# A helical minibinder on the surface of a DUF732 protein

The surface covered by this binder was a mostly helical patch of a DUF732 domain-containing protein from Mycolicibacterium. It offered a cluster of aliphatic side chains, a flat stretch of small residues, and several charged groups around the rim.

Target sequence: MITRRLVQVVSSALVAGAAALGAGLTAAAPAWADVTPQDQQFLDVVKQLEVPVNSDEDAIKIGREVCQSMDAGRVEPVRTVRGLVTGLQNQGLDKGKAANLVRGAVATYCPQYGSLVGR

Starting binder, 63 residues: MSEKEKKKSPIQLLLFKIMWNNIARANRDLSPEEREEKQLEYLKQFYSEEEIEYFLEKMKKEA

In silico complex, binder last:
């Protein structure tokens, strides 16, 4: 099974959870889903857009993961934004809602990417 | 399995796929094994090994 092999690679290599925290500092708060003022701001966006989420915690993870995707896609940032919006549409969000969810996440958690998403 | 079926929303799977593919593309000059190391190194910052295995399995089944 390819998934097992991939997991083994992760485990055998540097699972040491060594400060492999790219953002580094954020890991300092992990034990629980602490709702920061940023998180509350993004939750308001999610509620206003009526994006279907399983929980507030899930919504917050989505917002932060949008920024993680932008970081991972920094070589081709426009392509990354397009992929985010298109993928969200494939999940059932209309184009405006998908775009606004991405904009809201970027504005909240990674505003340095704002020019890429129209703010 | 276990405590909960890892109630991962389709949106979370989408975001994982985007991260996975972007890192592979950025490292396409590396061998497949080395690209995978880069992918896993990045994703382990945000996901447990069990979560990564779950996402990869779901990604492969969507093919």
């Amino acid at each position: 099974m390819i998934t097992r092999r991939l997991v083994q690679v992760v485990s055998s290599a540097l699972v040491a959870g060594a400060a492999a925290l790219g953002a580094g500092l954020t890991a300092a708060a992990p034990a629980w889903a602490d709702v920061t003022p940023q998180d509350q701001q993004f939750l308001d966006v999610v509620k206003q857009l009526e994006v279907p989420v399983n929980s507030d915690e899930d919504a917050i993870k989505i917002g932060r993961e949008v920024c993680q995707s932008m970081d991972a896609g920094r070589v081709e940032p426009v392509r990354t934004v397009r992929g985010l919006v298109t993928g969200l549409q494939n999940q059932g969000l209309d184009k405006g809602k998908a775009a606004n969810l991405v904009r809201g996440a970027v504005a909240t958690y990674c505003p340095q990417y704002g020019s890429l998403v129209g703010r | 399995m276990s405590e909960k079926e890892k109630k991962k929303s389709p949106i979370q799977l989408l975001l994982f796929k985007i991260m996975w593919n972007n890192i592979a593309r950025a490292n396409r000059d590396l061998s497949p094994e080395e690209r995978e190391e880069k992918q896993l190194e990045y994703l382990k910052q945000f996901y447990s090994e069990e979560e990564i295995e779950y996402f990869l399995e779901k990604m492969k089944k969507e093919a």

All structures and effects on binding described here came from computation, and none was measured.

The binder's second helix lay along the patch, with its third helix alongside. Each step applied edits to the current lead, meaning the best design up to that point. Edits always refer to binder positions.

## The central helix and its neighbours

Step 1 made the edit I18K, replacing an isoleucine that rested against target Leu84. For this binder, the edit was predicted to help binding, and it was carried forward. Lys18 lay against target Gly83 and Leu84 and hydrogen-bonded to the Gly83 backbone. Lysine's carbon chain can stand in for a hydrophobic residue while its amine reaches a carbonyl, which may have helped here. However, the pose also shifted, and binder Asn22 lost a hydrogen bond to target Thr80, so the cause was uncertain.

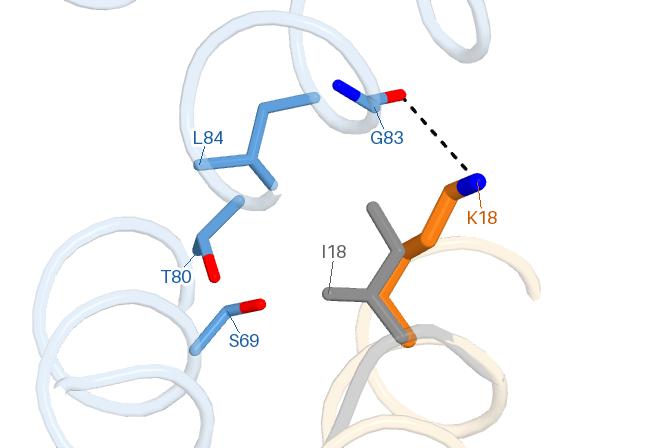
I18K is shown with the old side chain in gray, the new one in orange, and target Ser69, Thr80, Gly83 and Leu84 in blue. Throughout, dashed lines are the polar contacts of just the one model drawn; the text counts only contacts that most of the models share.

Step 2 combined Q12S and E53R. Gln12 had touched target Ile62, while Glu53 had no lasting contact in the current lead. The computed verdict was that the pair stabilized binding, and both edits were kept. Ser12 formed a hydrogen bond to target Glu65, and Arg53 found no steady partner. A short hydroxyl donor beside a carboxylate was the likelier explanation, although neither edit was tested alone.

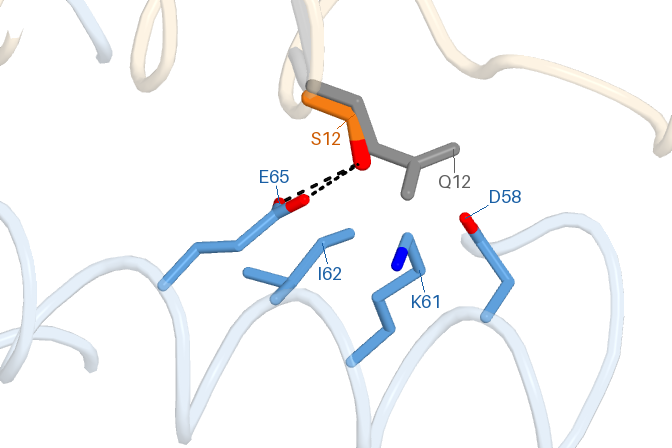
Q12S is shown beside target Asp58, Lys61, Ile62 and Glu65.

Step 3 brought P10D, S12T, R25V and A26G. Pro10 and Ala26 had grazed target Gln91 and Val75, respectively, and Ser12 had bonded to target Glu65. Arg25 had formed a salt bridge with target Glu76 while lying against the like-charged target Arg79. The variant was predicted to be a far weaker binder than the current lead and was dropped. It could not be placed reliably on the target. Removing the salt bridge or loosening the helix with glycine could each have contributed.

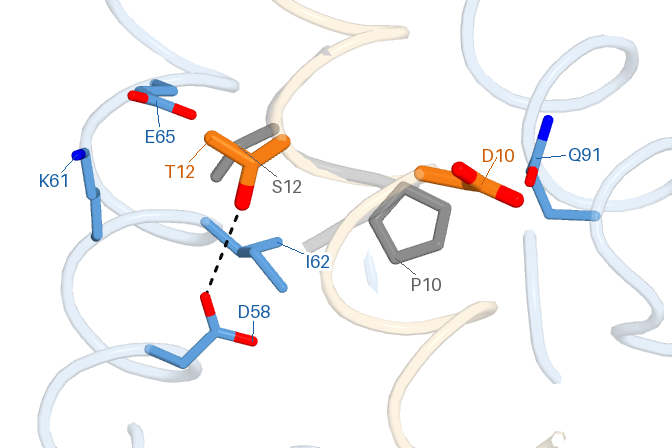
S12T and P10D are shown with target Asp58, Lys61, Ile62, Glu65 and Gln91.

Step 4 introduced L14M, N22E, R25Y and Y42F. Leu14 had covered target Gly87 and Leu88, and Arg25 had paired with target Glu76. Asn22 had hydrogen-bonded to the target's Ser69 backbone, and Tyr42 to its Gln68 backbone and Asp71. With these edits, the current lead was expected only to be matched, so it stayed. Met14 also reached target Gln91, Glu22 made a salt bridge with target Arg79, and Tyr25 hydrogen-bonded to target Glu76. Phe42 kept contact but lacked the hydrogen bonds, and binder Leu15 left target Val66. Gains and losses may have cancelled.

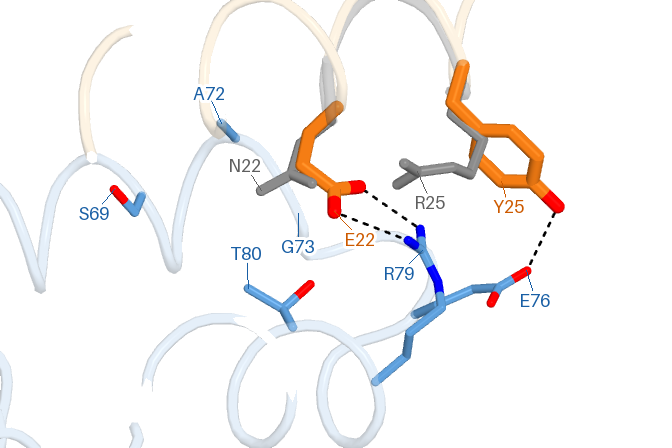
N22E and R25Y are shown with target Ser69, Ala72, Gly73, Glu76, Arg79 and Thr80.

Step 5 paired K8F with L14M. Lys8, in a loop, had no steady partner, and Leu14 sat against target Gly87 and Leu88. The pair was modelled as binding-neutral and was not kept. Phe8 made no lasting contact, and Met14 covered the same residues as leucine, suggesting that either hydrophobic side chain suited that spot.

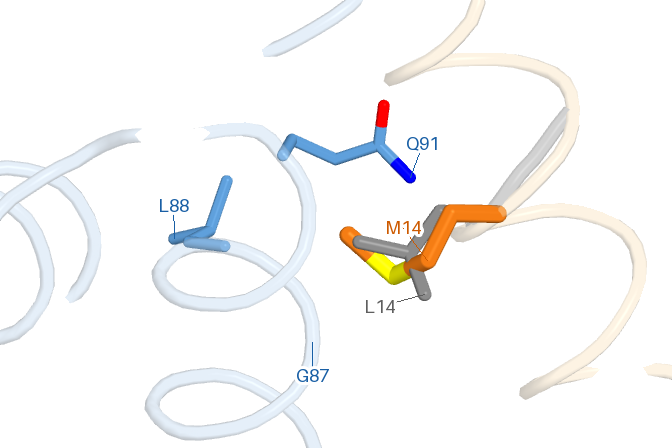
L14M is shown against target Gly87, Leu88 and Gln91.

## Around target Ala72 and Glu76

Step 6 tried N22F and F46I. Asn22 had lain over target Ala72 and Gly73 while bonding to the Ser69 backbone, and Phe46 had leaned on target Gln68. The predicted verdict was strongly destabilizing, and the edits were discarded. No dependable pose emerged. A phenyl ring may have been too large where the helix ran close to the target backbone, though losing the ring at position 46 could also have mattered.

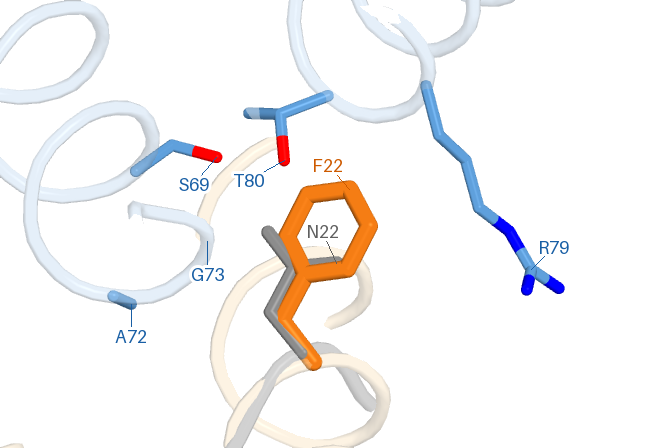
N22F is laid onto the earlier design's pose, near target Ser69, Ala72, Gly73, Arg79 and Thr80.

Step 7 tested R25Y alone, replacing the arginine that lay by target Glu76 and Arg79. The variant was computed to bind about as well as the current lead, which was retained. Tyr25 touched target Val75 and Glu76 and hydrogen-bonded to the latter. Arginine had brought both attraction and repulsion, so a neutral donor was plausibly an even trade.

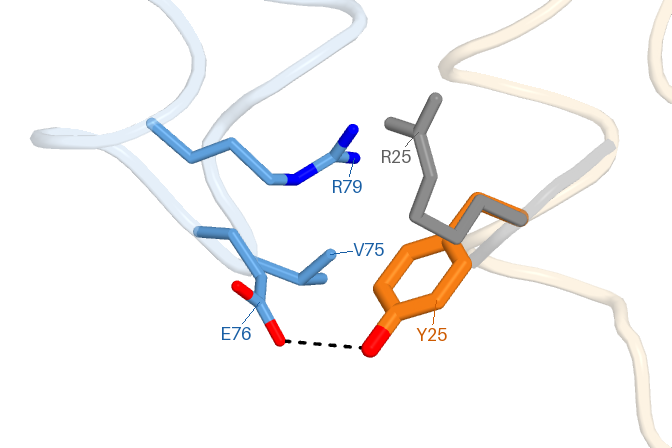
R25Y is shown with target Val75, Glu76 and Arg79.

Step 8 combined K8F, L13F, Y42F and F46H. Lys8 and Leu13 had no steady contacts. In the third helix, Tyr42 had bonded to target Gln68 and Asp71, and Phe46 had touched Gln68. The current lead was predicted to be outperformed, and all four edits went forward. Phe8 now rested on target Lys61, Phe42 on target Asp71 and Ala72, and His46 on target Gln68. Phe13 had no lasting partner, and binder Lys18 slipped off target Gly83. The tyrosine hydroxyl appeared dispensable, but no single edit could be credited, and K8F and Y42F had each appeared in a neutral variant.

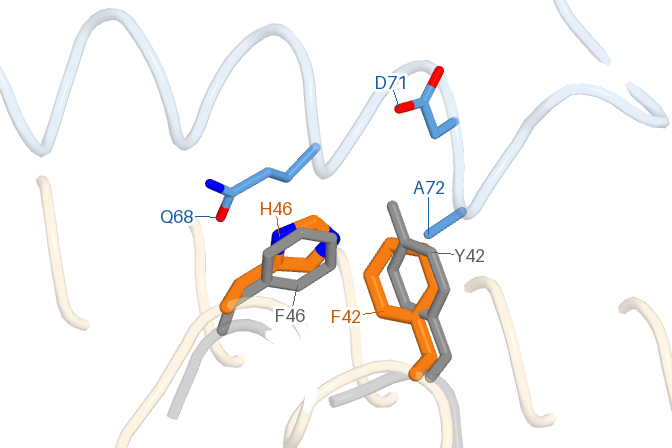
Y42F and F46H are shown beside target Gln68, Asp71 and Ala72.

Step 9 made N22A and K44R. Asn22 still contacted target Ser69, Ala72 and Gly73, whereas Lys44 had no stable contact. For this binder, the pair helped predicted binding and joined the current lead. Ala22 touched only target Ala72, Arg44 gained no partner, and binder Leu15 lost target Val66. The contacts did not explain the gain. One possibility was that alanine, being small and favorable in helices, suited this flat stretch.

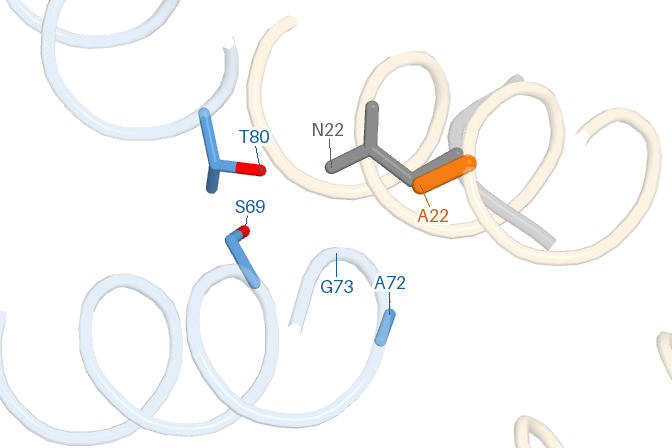
N22A is shown with target Ser69, Ala72, Gly73 and Thr80.

## From target Ile62 and Glu65 to the rim

Step 10 brought E5I, L15M, I23A and R25E. Glu5 had skimmed target Asn54, Leu15 had sat against target Ile62 and Glu65, Ile23 had met target Ala72, and Arg25 had paired with target Glu76. The set was computed to destabilize binding severely and was rejected. No reliable complex was obtained. Glu25 would have faced another carboxylate, making repulsion a reasonable suspect, alongside altered packing at positions 15 and 23.

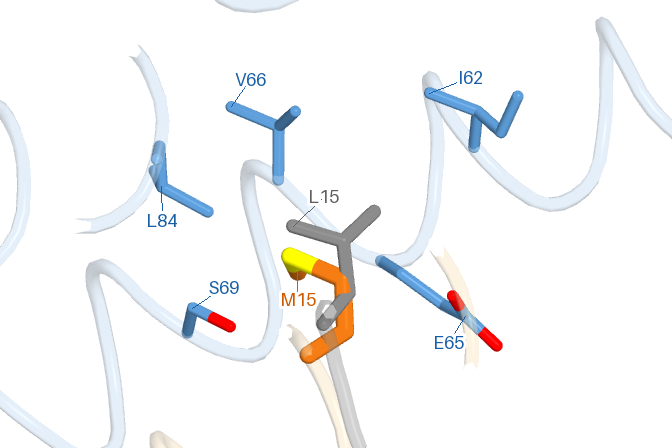
L15M is shown among target Ile62, Glu65, Val66, Ser69 and Leu84.

Step 11 paired I23V with E51F. Ile23 had touched target Ala72, and Glu51, in the fourth helix, had formed a salt bridge with target Lys61. The variant was predicted to be a weaker binder than the current lead and was set aside. Val23 still reached Ala72, but Phe51 only brushed Lys61. Binder Leu15 gained contacts with target Val66 and Ser69, and binder Tyr47 traded packing against target Glu65 for a hydrogen bond to target Gln68. The lost salt bridge probably outweighed those gains, although the edits were not separated.

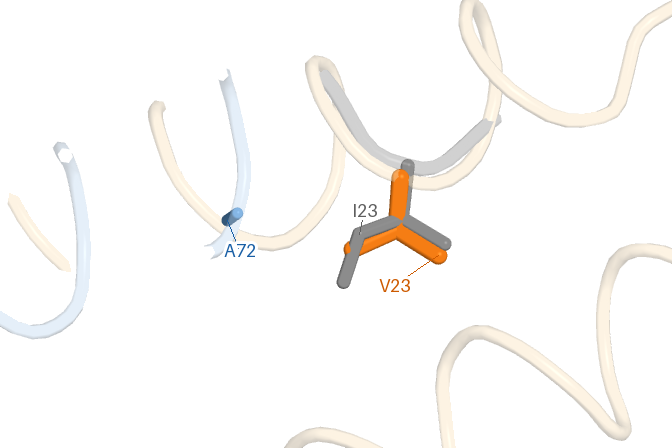
I23V is shown by target Ala72, with the old binder laid onto the new pose.

Step 12 introduced E5Q, S12P, A22N and A26L. Glu5 and Ala26 had lightly touched target Asn54 and Val75, respectively, Ser12 had bonded to target Glu65, and Ala22 had met target Ala72. The current lead was expected to remain by far the better binder, and it stayed. The variant had no trustworthy pose. Proline removes the hydroxyl and can distort a helix, so it seemed a likelier cause than Asn22, which earlier leads had carried.

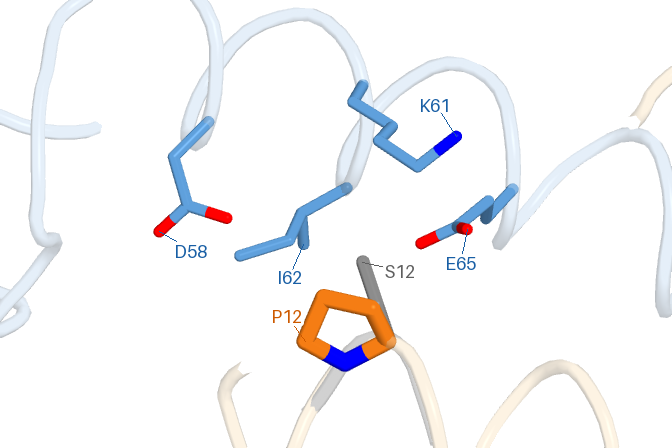
S12P is laid onto the earlier design's pose, beside target Asp58, Lys61, Ile62 and Glu65.

Step 13 tried L15G and R25K, changing the leucine on target Ile62 and Glu65 and the arginine paired with target Glu76. These edits were predicted to hinder binding greatly and were not kept. The binder's placement became uncertain. Since lysine preserved the charge, suspicion fell mainly on glycine, which would remove a central hydrophobic contact and weaken the helix.

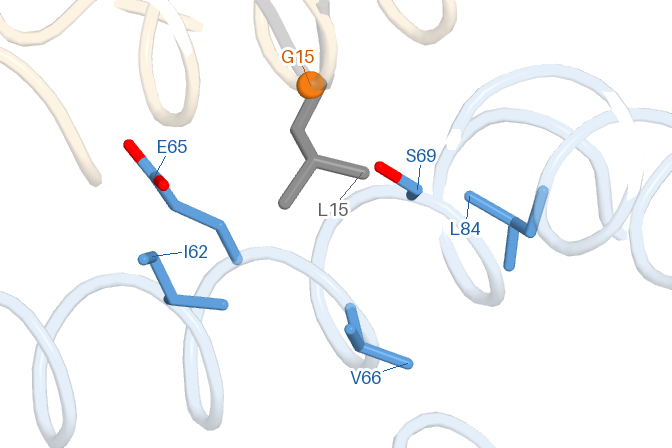
L15G is laid onto the earlier design's pose, among target Ile62, Glu65, Val66, Ser69 and Leu84.

Step 14 combined K6M and L15Y. Lys6 had only grazed target Asn54, while Leu15 lay against target Ile62 and Glu65. The modelled verdict was a large loss of binding, and the variant was dropped. No convincing pose was found. Tyrosine may have been too bulky for the site. Together with the methionine and glycine variants, this suggested a close fit for leucine, though each had carried other edits.

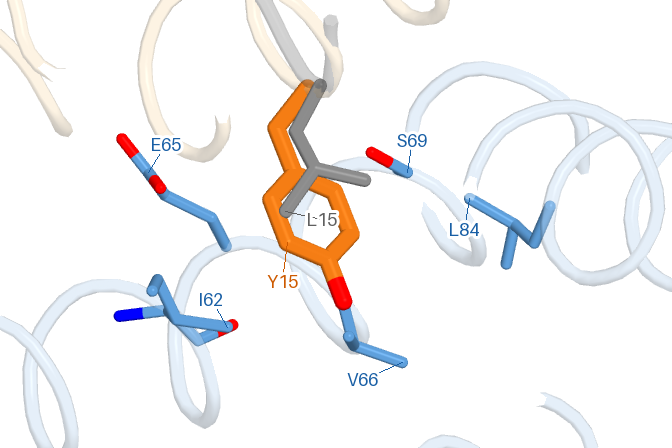
L15Y is laid onto the earlier design's pose, with target Ile62, Glu65, Val66, Ser69 and Leu84.

## Along the target helix from Gly83 to Gln91

Step 15 made L14M and D29H. Leu14 had covered target Gly87 and Leu88, and Asp29, in a loop, had no regular partner. In predicted binding the variant was about level with the current lead, which stayed. Met14 extended to target Gln91, while His29 made no steady contact. The extra reach apparently added little.

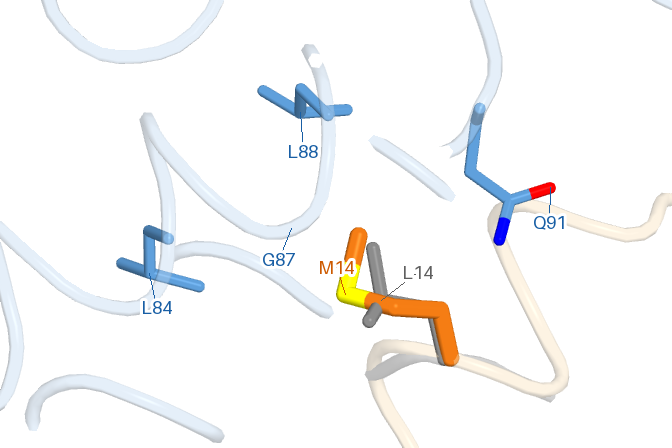
L14M is shown with target Leu84, Gly87, Leu88 and Gln91.

Step 16 paired L14M with I23K, changing the leucine on target Gly87 and Leu88 and the isoleucine on target Ala72. The current lead was expected to be roughly matched, and neither edit was adopted. Met14 again reached target Gln91, and Lys23 kept the Ala72 contact, presumably through its carbon chain.

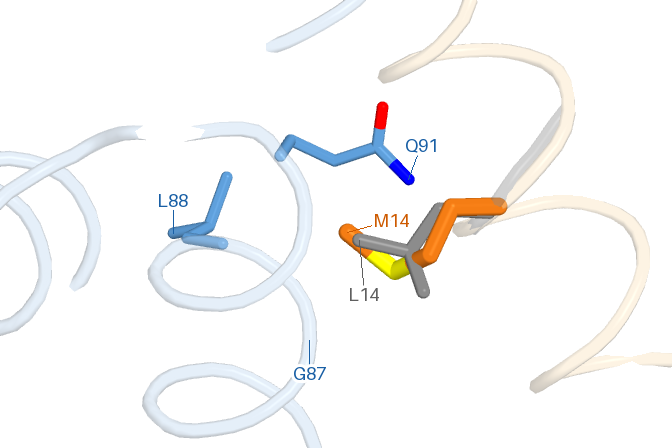
L14M is shown beside target Gly87, Leu88 and Gln91.

Step 17 tried K18V and A26S. In the current lead, Lys18 once more rested on target Gly83, and Ala26 skimmed target Val75. The pair was computed to be binding-neutral and was not kept. Val18 touched target Leu84, Ser26 brushed target Ala72 and Val75, and binder Leu15 regained target Val66. Lys18 no longer made its earlier hydrogen bond, which may explain why a hydrophobic residue could replace it.

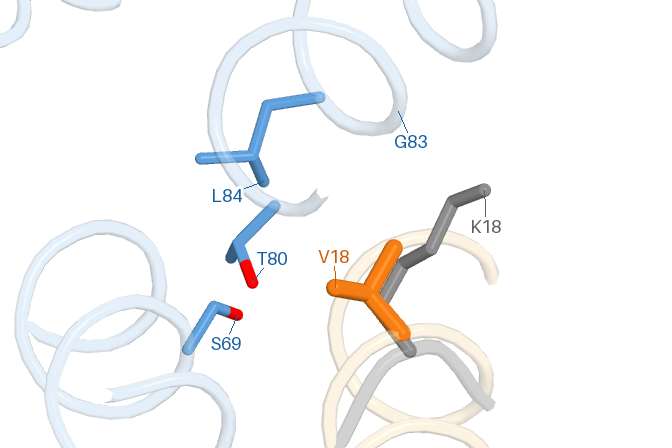
K18V is shown with target Ser69, Thr80, Gly83 and Leu84.

## The interface as a whole

The best design was the one from step 9, carrying K8F, Q12S, L13F, I18K, N22A, Y42F, K44R, F46H and E53R. It was predicted to bind far better than the starting design, and its interface was modelled with confidence.

Final binder sequence: MSEKEKKFSPISFLLFKKMWNAIARANRDLSPEEREEKQLEFLRQHYSEEEIRYFLEKMKKEA

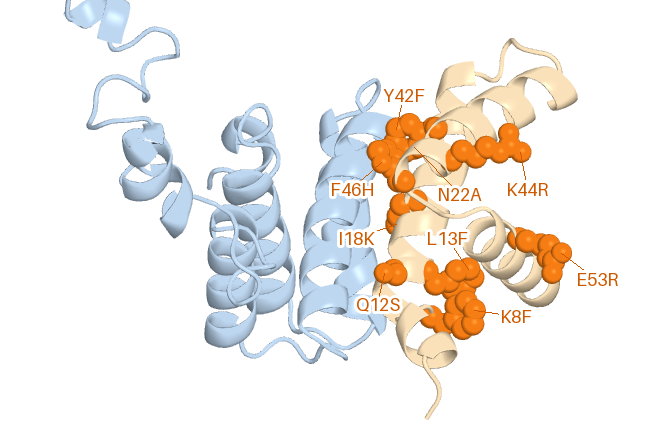
The whole final complex is shown with the target in pale blue, the binder in pale orange, and side chains that differ from the start as orange spheres.

The predictions favored a hydrophobic stripe on the binder's second helix. Ile11 met target Ile62, Leu88 and Gln91, leucine or methionine at position 14 covered target Gly87 and Leu88, and Leu15 met target Ile62 and Glu65. Met19 and Ile23 continued the stripe to target Ala72. The best design also placed a small Ala22 against that flat stretch, with the rings of Phe42 and His46 by target Gln68. Binder position 18 accepted lysine or valine.

Around the stripe, the predictions favored complementary polar groups: Ser12 and Tyr47 for target Glu65, arginine or tyrosine at position 25 for target Glu76, and Glu51 for target Lys61. Binder Ile11, Met19 and Tyr47 were never varied, so their roles rested on contacts alone.

The predictions disfavored variants that replaced binder Leu15 or Glu51, or that put proline at 12, a large ring at 22, or valine or glutamate at 25. Each of those edits came with others, so each was a likely hazard rather than a proven one.